The surface this nanobody covers on 5-hydroxyisourate hydrolase is a patch of strands and loops, where exposed leucines and a tyrosine lie among histidines, serines and arginines. All structures here come from modelling, and every effect on binding is a prediction drawn from them, not a measurement.

Target sequence: MSHVTTHVLDSVHGRPAAGLSVRLLHGDVEVATGVTDADGRVSSLGPDQLHEGTYQLVFATGAWFADRGIATFYPEVRIAFGVDGDPHYHVPLLLSPFGYSTYRGS

Starting nanobody, numbered sequentially along the chain: QWQLVESGGGLVQAGGSLRLSCTASGFTGRILERAWYRQTAGNEREWVAFINDGGITEYAKSVKGRFTISRDNAKNTVYLQMNSLKPEDTAVYYCATVVVDEDGRDMEFYWGQGTPVTVSS

Predicted starting complex, target first:
Amino acid sequence: MSHVTTHVLDSVHGRPAAGLSVRLLHGDVEVATGVTDADGRVSSLGPDQLHEGTYQLVFATGAWFADRGIATFYPEVRIAFGVDGDPHYHVPLLLSPFGYSTYRGS
Amino acid sequence: QWQLVESGGGLVQAGGSLRLSCTASGFTGRILERAWYRQTAGNEREWVAFINDGGITEYAKSVKGRFTISRDNAKNTVYLQMNSLKPEDTAVYYCATVVVDEDGRDMEFYWGQGTPVTVSS
């Protein structure tokens, strides 16, 4: 499994957010990309082991909402996190057009 | 296992008020959000309002200023106070709860069975 995982729920429709583009960055360098599946997950988001450092997940929320005719405050959502020796990092997103939540998953 | 039980629906005249309640029981894990949705025949469920773990609320444009979501965490209950009701508010209202499982890996929507609201003109 990828060292980093995510899970995205769509609060507007009360279901997983399918078809959302996600990028994994290390600094300014794109390490991986993916698109959420029907369960709001990405099957492979980079290697099984990342080098230590600061990473970001970038969620293409503006395009996703625009394709669905929904106005949003967020052209994208970026979540920075540190990789520091743990076996796994879960970075989830509960998404609505004018707010979002994340938490440290396991 | 999770159970969400709605109550408070019924028939009311336009301009009237109703208060919906939704009590959660049997849950494990952490509640991130409580919400109300509504649905008319042949249409997708429409989001109405939510209240998140931190007490922040949001409302659909069609109900803002008329409906209020609130909660009583000691009773595991969320409420929807619906004032100035209009015929277009007629729908089946569903309670929803977003939960993170005990492993912290999965978020999931849990749904009640729905409570009908009819607003007569």

At the outset, the binder's CDR1 residues Leu32 and Glu33 and CDR3 residues Val98, Val100, Met107 and Phe109 cover the area around target Leu9, Leu94 and Tyr103. Its framework residues Tyr37, Glu44, Trp47 and Trp111 meet the target stretch from Ser11 to Arg15. Each mutant is built on the running best and compared with it.

What does G104R do in CDR3? Predicted binding is stronger, and this mutant becomes the running best. The glycine lies loosely against target His90 and the C-terminal tail, while the arginine only grazes target Ser106. The benefit may be indirect: binder Asp106 gains a hydrogen bond to target His7, and binder Met107 trades its contacts with that histidine for packing against target Leu93.

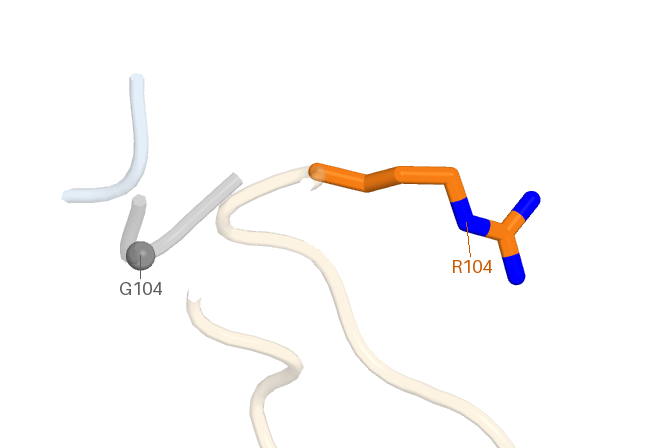
G104R is shown with the old residue in gray laid onto the new pose and the new one in orange; target residues, otherwise blue, are too distant to be drawn. In every panel, a dashed line is a polar contact in that particular model; the description keeps to bonds found in a majority of the models.

How does the charge reversal R105E fare next door? It is predicted to be harmless but no help, so the running best stands. Both side chains hydrogen-bond to target Ser106. The glutamate gives up packing there and adds a backbone hydrogen bond to target Tyr103, apparently an even exchange.

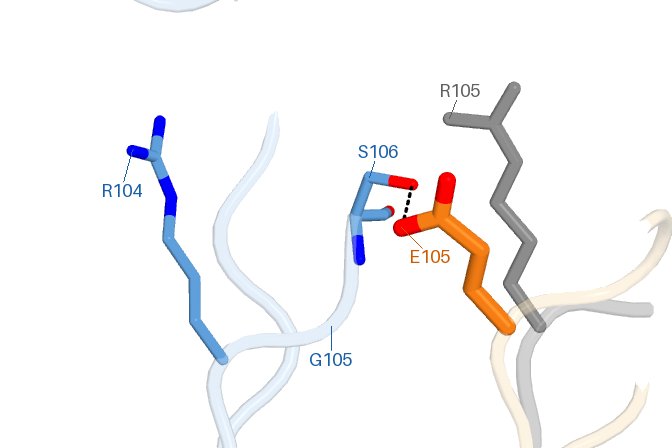
R105E is shown with target Arg104, Gly105 and Ser106.

What happens when D106W puts a large ring in CDR3? Computed binding hardly moves, and the mutation is not kept. The aspartate forms a salt bridge with target Arg41 and hydrogen bonds to His7 and His90, whereas tryptophan merely brushes Arg41 and Tyr103. New packing of binder Arg104 against target Tyr103 and Gly105 may offset the loss.

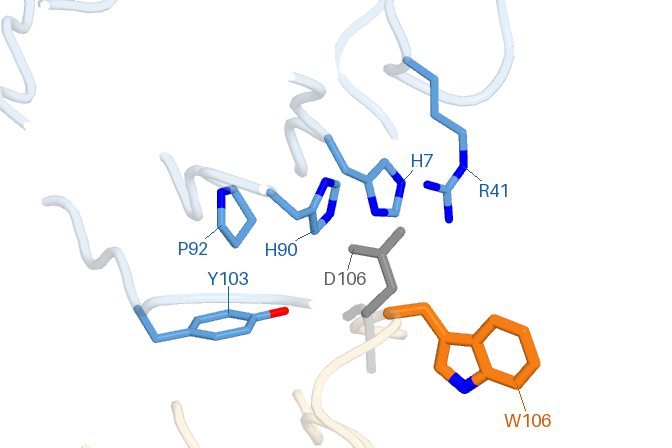
D106W appears among target His7, Arg41, His90, Pro92 and Tyr103.

How does the CDR3 pair M107F/F109Y compare? Predicted affinity decreases sharply. Binder Met107 lies against target Leu9, Pro92, Leu93, Leu94 and Tyr103; phenylalanine picks up His7 and Val8 but stops packing against Leu93 and Tyr103. At binder position 109, tyrosine keeps target Leu9 and Gly14 and loses Arg15. Either mutation could be responsible, and both are dropped.

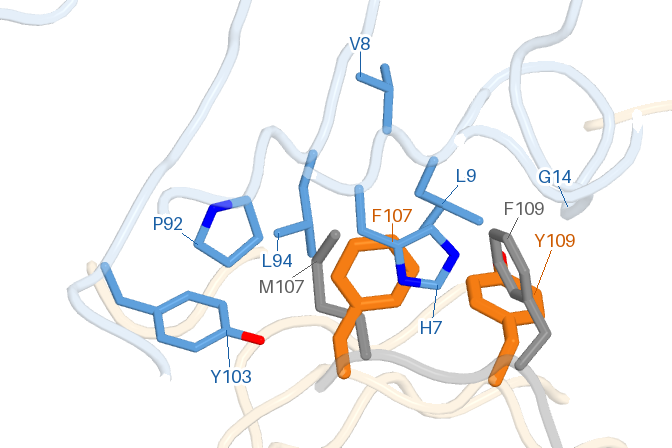
M107F/F109Y is drawn with target residues including Leu9, Gly14, Leu94 and Tyr103.

What about M107V alone? It is computed to be strongly unfavorable. Valine still touches target Leu9, Pro92 and Tyr103, and its backbone gains a hydrogen bond to His7, but it no longer meets Leu93 or Leu94. A short, branched side chain probably cannot fill this hydrophobic site as flexible methionine does.

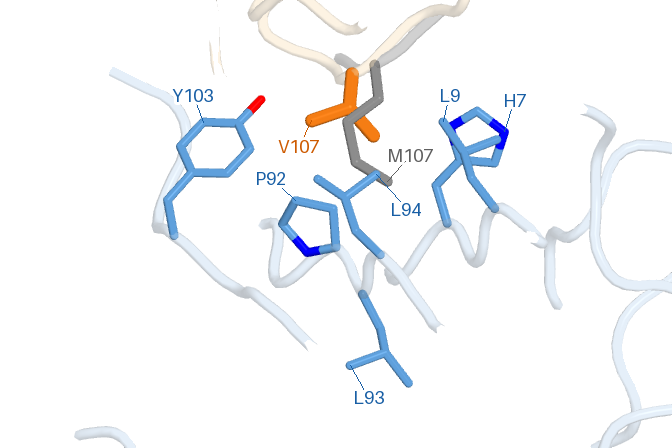
M107V is seen beside target His7, Leu9, Pro92, Leu93, Leu94 and Tyr103.

Does V98M, early in CDR3, make a difference? Predicted binding is much weaker. Valine and methionine both rest against target Leu94, so the contacts do not explain the drop. One possibility is that the longer chain has too little room.

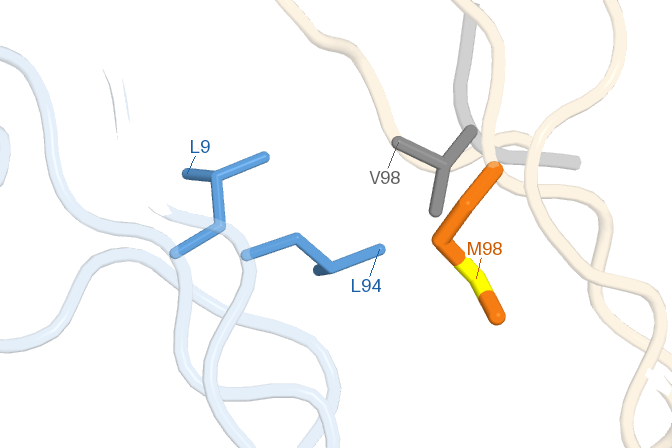
V98M is shown with target Leu9 and Leu94.

What follows from L32V in CDR1? Computed binding goes down. Leucine reaches target Leu94 and Tyr103, while valine, a carbon shorter, has no lasting contact with the target. The lost hydrophobic cover seems to outweigh a new contact between binder Phe109 and target Asp10.

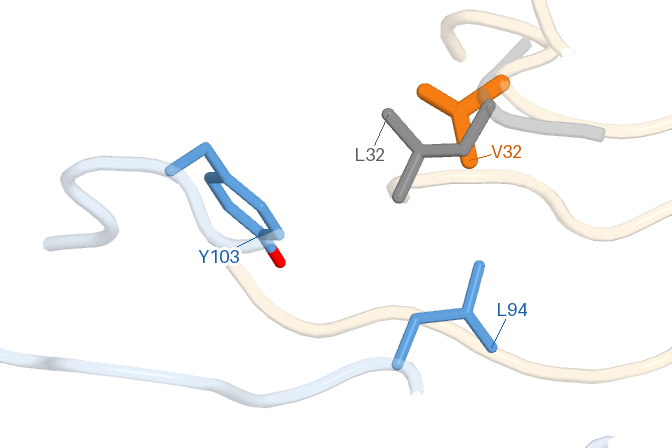
L32V appears with target Leu94 and Tyr103.

How does CDR3 respond to R105I/F109L? The pair is predicted to be very harmful. Isoleucine stays against target Ser106 but cannot make the arginine's hydrogen bond. Leucine retains only target Gly14, where the phenyl ring also spans Leu9 and Arg15, and binder Leu32 slips off target Leu94. Since position 105 tolerates glutamate, suspicion falls on F109L, though this mutant does not isolate it.

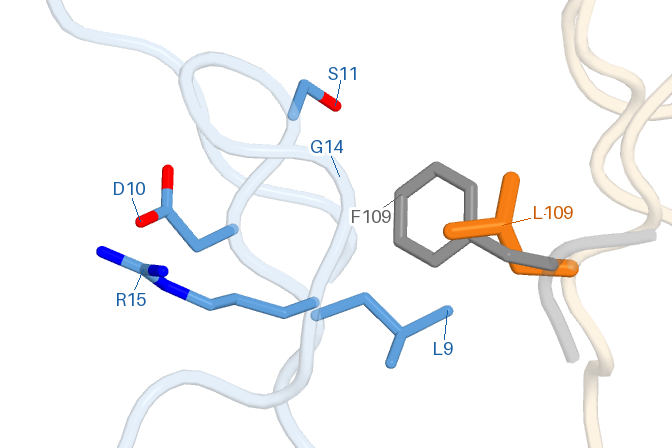
F109L is drawn with target Leu9, Asp10, Ser11, Gly14 and Arg15.

What is the effect of M107Y? Computed binding goes down steeply. Tyrosine hydrogen-bonds to target His7 and the backbone of Val8 and Leu9, but gives up methionine's packing against Pro92, Leu93, Leu94 and Tyr103. Binder Phe109 also loses target Arg15. The added hydrogen bonds apparently cannot repay the lost nonpolar fit.

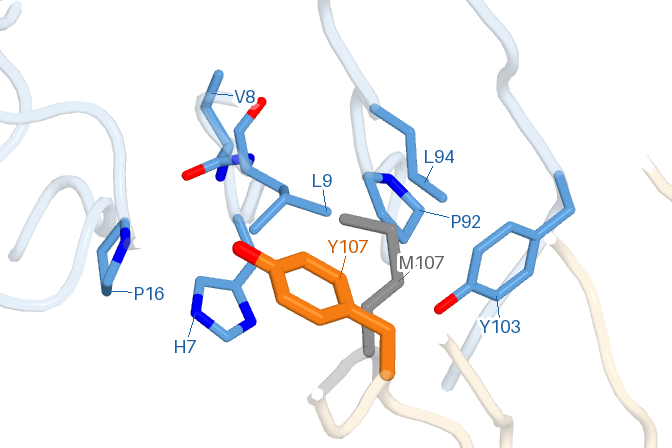
M107Y is shown with target residues including His7, Val8, Leu9 and Tyr103.

Where does D106Q/M107W lead? Predicted affinity decreases. Glutamine replaces the salt bridge to target Arg41 with a hydrogen bond. Tryptophan spreads over target His7, Val8, Leu9, Pro16, Leu94 and Tyr103, yet binder Val98 loses target Leu94 and binder Phe109 loses target Arg15. The bulky ring may displace its neighbors, although the two mutations' effects cannot be separated.

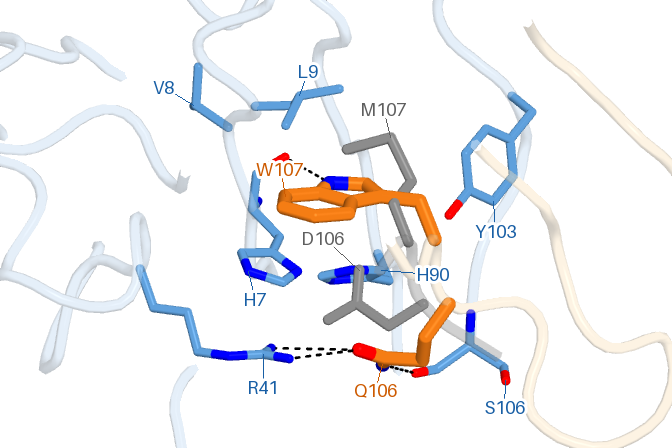
D106Q/M107W appears with target residues including His7, Leu9, Arg41, His90 and Tyr103.

What does E108W do between binder Met107 and Phe109? Predicted binding is essentially unchanged, and the running best still carries only G104R. Glutamate skims target Leu9, and tryptophan skims Leu9 and Arg41. Extra hydrophobic bulk probably earns little when it remains at the margin of the interface.

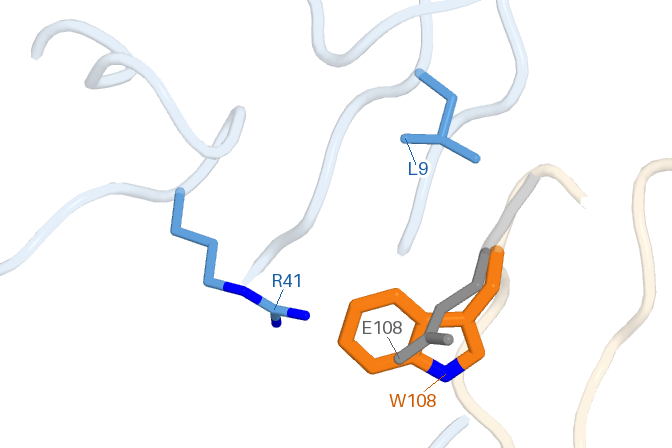
E108W is seen with target Leu9 and Arg41.

How does G29D/F50L, spanning CDR1 and CDR2, turn out? It is predicted to be helpful, and both mutations join the running best. Binder position 29 has no stable target contact before or after. At position 50, phenylalanine grazes target Ser96, and leucine grazes Ser11 as well.

The clearer changes are nearby: binder Glu58 gains hydrogen bonds to target Ser96 and the backbone of Phe98, and binder Glu33 gains one to target Ser11. That Glu33 bond also appears in mutants that bring no gain. The smaller leucine may let Glu58 approach, but a contribution from G29D cannot be excluded.

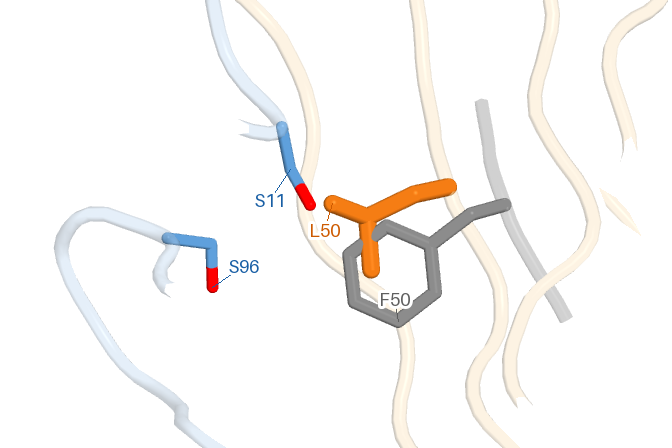
F50L is shown with target Ser11 and Ser96.

What comes of R104Y/F109Q in CDR3? This mutant is computed to be unfavorable. Tyrosine loses the backbone hydrogen bond that binder Arg104 now makes to target Ser106. Glutamine keeps target Gly14 but lets go of Leu9 and Arg15. A polar chain is plausibly a poor substitute for the flat ring, though either loss could matter.

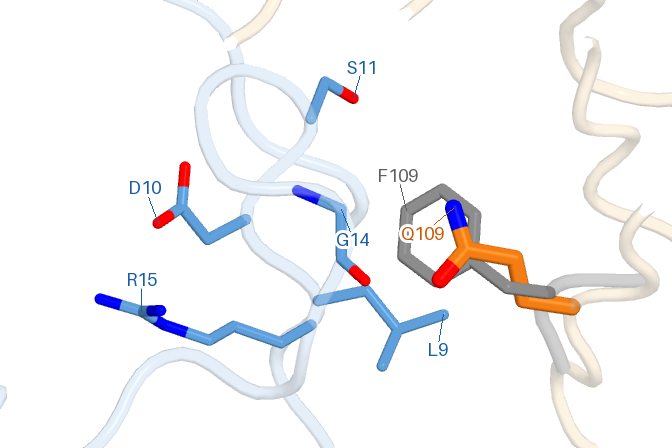
F109Q appears with target Leu9, Asp10, Ser11, Gly14 and Arg15.

Does shortening a CDR3 side chain with E102D matter? Predicted affinity stays about level, and the mutation is left behind. Neither acid makes a persistent contact with the target, and the charge is the same, which fits the lack of effect.

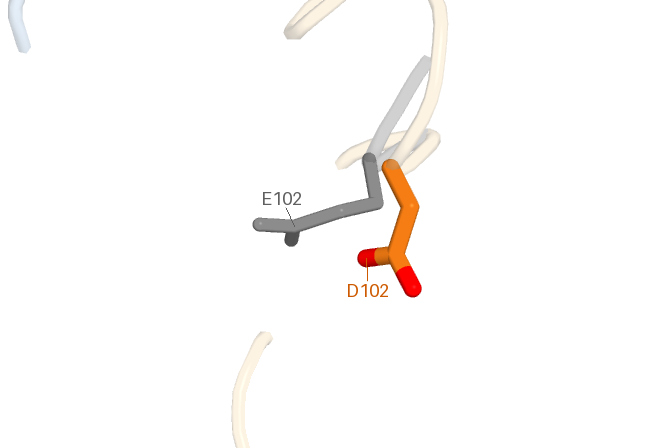
E102D is shown with no target residue near enough to be drawn.

How does V100I/D106Y perform in the same loop? Predicted binding is weaker. Isoleucine leans on target Tyr103 just as valine does, while tyrosine exchanges the aspartate's polar bonds to target His7, Arg41 and His90 for glancing contacts. Tryptophan loses those bonds without a net penalty, so their loss is an incomplete explanation, and the larger residue at 100 may contribute.

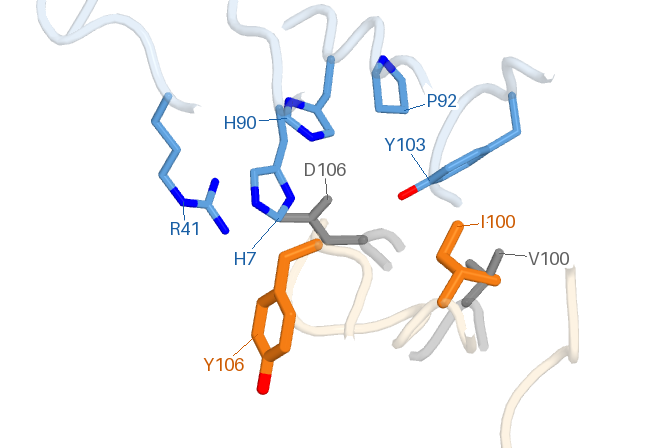
V100I/D106Y is drawn with target His7, Arg41, His90, Pro92 and Tyr103.

What happens when L50Y returns a ring to this CDR2 position? Predicted affinity decreases greatly. Tyrosine presses against target Ser96, which leucine only brushes, and binder Glu58 loses its hydrogen bonds to target Ser96 and Phe98. Those bonds are also absent with phenylalanine at 50, suggesting that a ring here obstructs the glutamate.

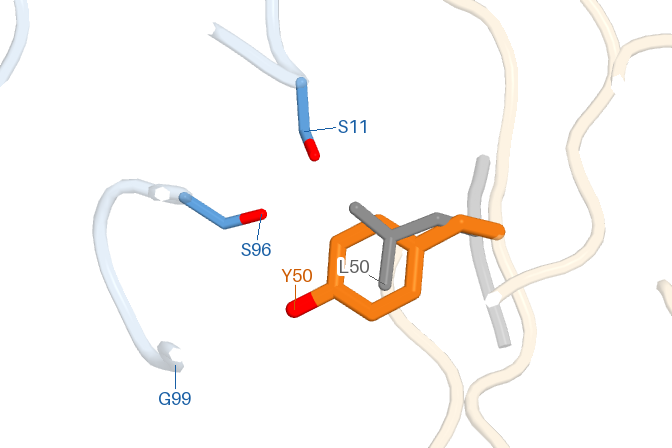
L50Y is seen beside target Ser96, Ser11 and Gly99.

What does removing two CDR3 charges with D103S/D106N do? Computed binding goes up, making this the new running best. Serine, like the aspartate before it, only grazes target Ser106. Asparagine holds target Arg41 by a hydrogen bond in place of the salt bridge, and releases His7 and His90.

Around them, binder Arg105 gains a backbone hydrogen bond to target Arg41 and a hydrogen bond to His88, binder Arg104 settles against target Gly105, and binder Met107 loses target Leu93. The loop seems to find a better overall seat, for which neither mutation alone can be credited.

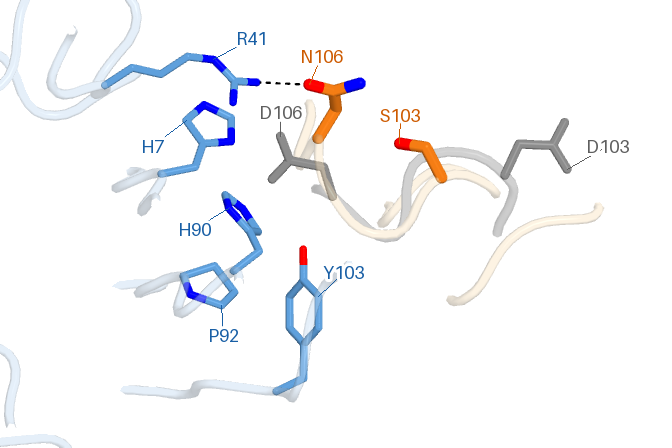
D103S/D106N appears with target His7, Arg41, His90, Pro92 and Tyr103.

How does M107S/F109Y fare? It is computed to be highly unfavorable. Serine hydrogen-bonds to target His7 but lacks methionine's packing against His7, Leu9 and Tyr103, and binder Glu33 loses its bond to target Ser11. Tyrosine preserves the phenylalanine's contacts here, which points toward M107S without proving it the cause.

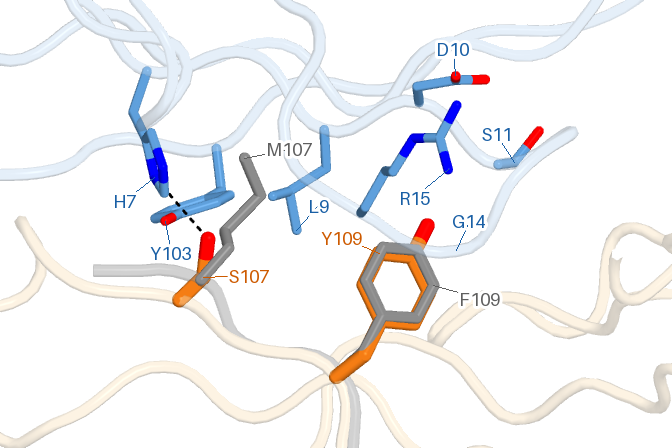
M107S/F109Y is shown with target residues including His7, Leu9, Gly14, Arg15 and Tyr103.

What results from E58M/N106E, in CDR2 and CDR3? Predicted binding is far weaker, and the running best is retained. Methionine touches target Ser96 and Gly99 but cannot reproduce the glutamate's hydrogen bonds to Ser96 and the Phe98 backbone. Binder Glu106 restores a salt bridge with target Arg41. The lost CDR2 bonds are a plausible cause, though the returning charge could also unsettle CDR3.

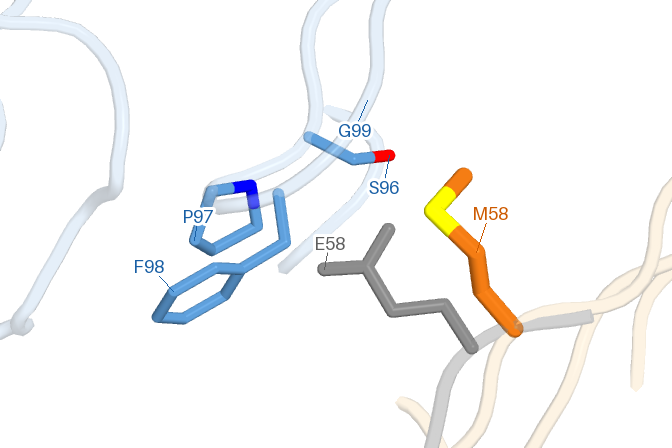
E58M is drawn with target Ser96, Pro97, Phe98 and Gly99.

The overall best design carries G29D/F50L/D103S/G104R/D106N. Its predicted binding is much stronger than that of the starting nanobody, and its interface is modelled with confidence.

Final sequence: QWQLVESGGGLVQAGGSLRLSCTASGFTDRILERAWYRQTAGNEREWVALINDGGITEYAKSVKGRFTISRDNAKNTVYLQMNSLKPEDTAVYYCATVVVDESRRNMEFYWGQGTPVTVSS

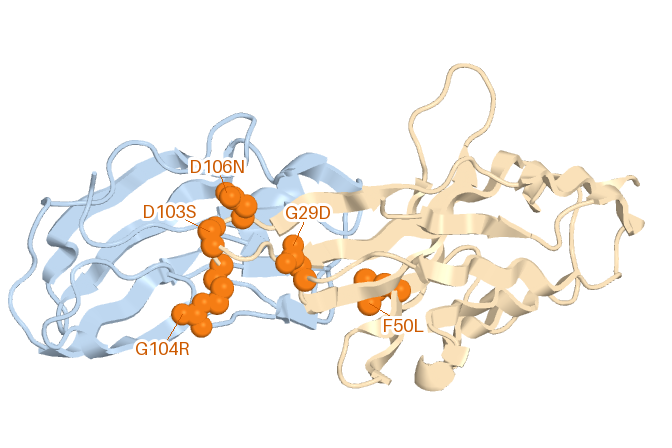
The whole final complex shows the target in pale blue and the binder in pale orange, with side chains that differ from the start as orange spheres.

Against this target, the predictions favor a closely fitted hydrophobic center over Leu9, Leu94 and Tyr103. On the binder, that means flexible methionine at 107, the reach of leucine at 32 and compact valine at 98. Valine at 100 and phenylalanine at 109, whose ring spans target Leu9, Gly14 and Arg15, also appear preferred, although that evidence comes only from paired mutations. The binder's framework contacts through Tyr37, Glu44, Trp47 and Trp111 persist but are untested.

Around that center, the predictions favor well-placed polar groups: binder Glu58 bonding to target Ser96 and Phe98, with a modest leucine beside it at 50, and binder Arg105 and Asn106 meeting target Arg41, His88 and His90 in a loop that also carries Ser103 and Arg104. A salt bridge to target Arg41 appears dispensable, and the mutations tried at binder positions 102 and 108 make little difference. The changes to avoid on the binder are rings or short side chains at 107, a shorter residue at 32, a longer one at 98, tyrosine at 50 and, probably, loss of the ring at 109 or the carboxylate at 58.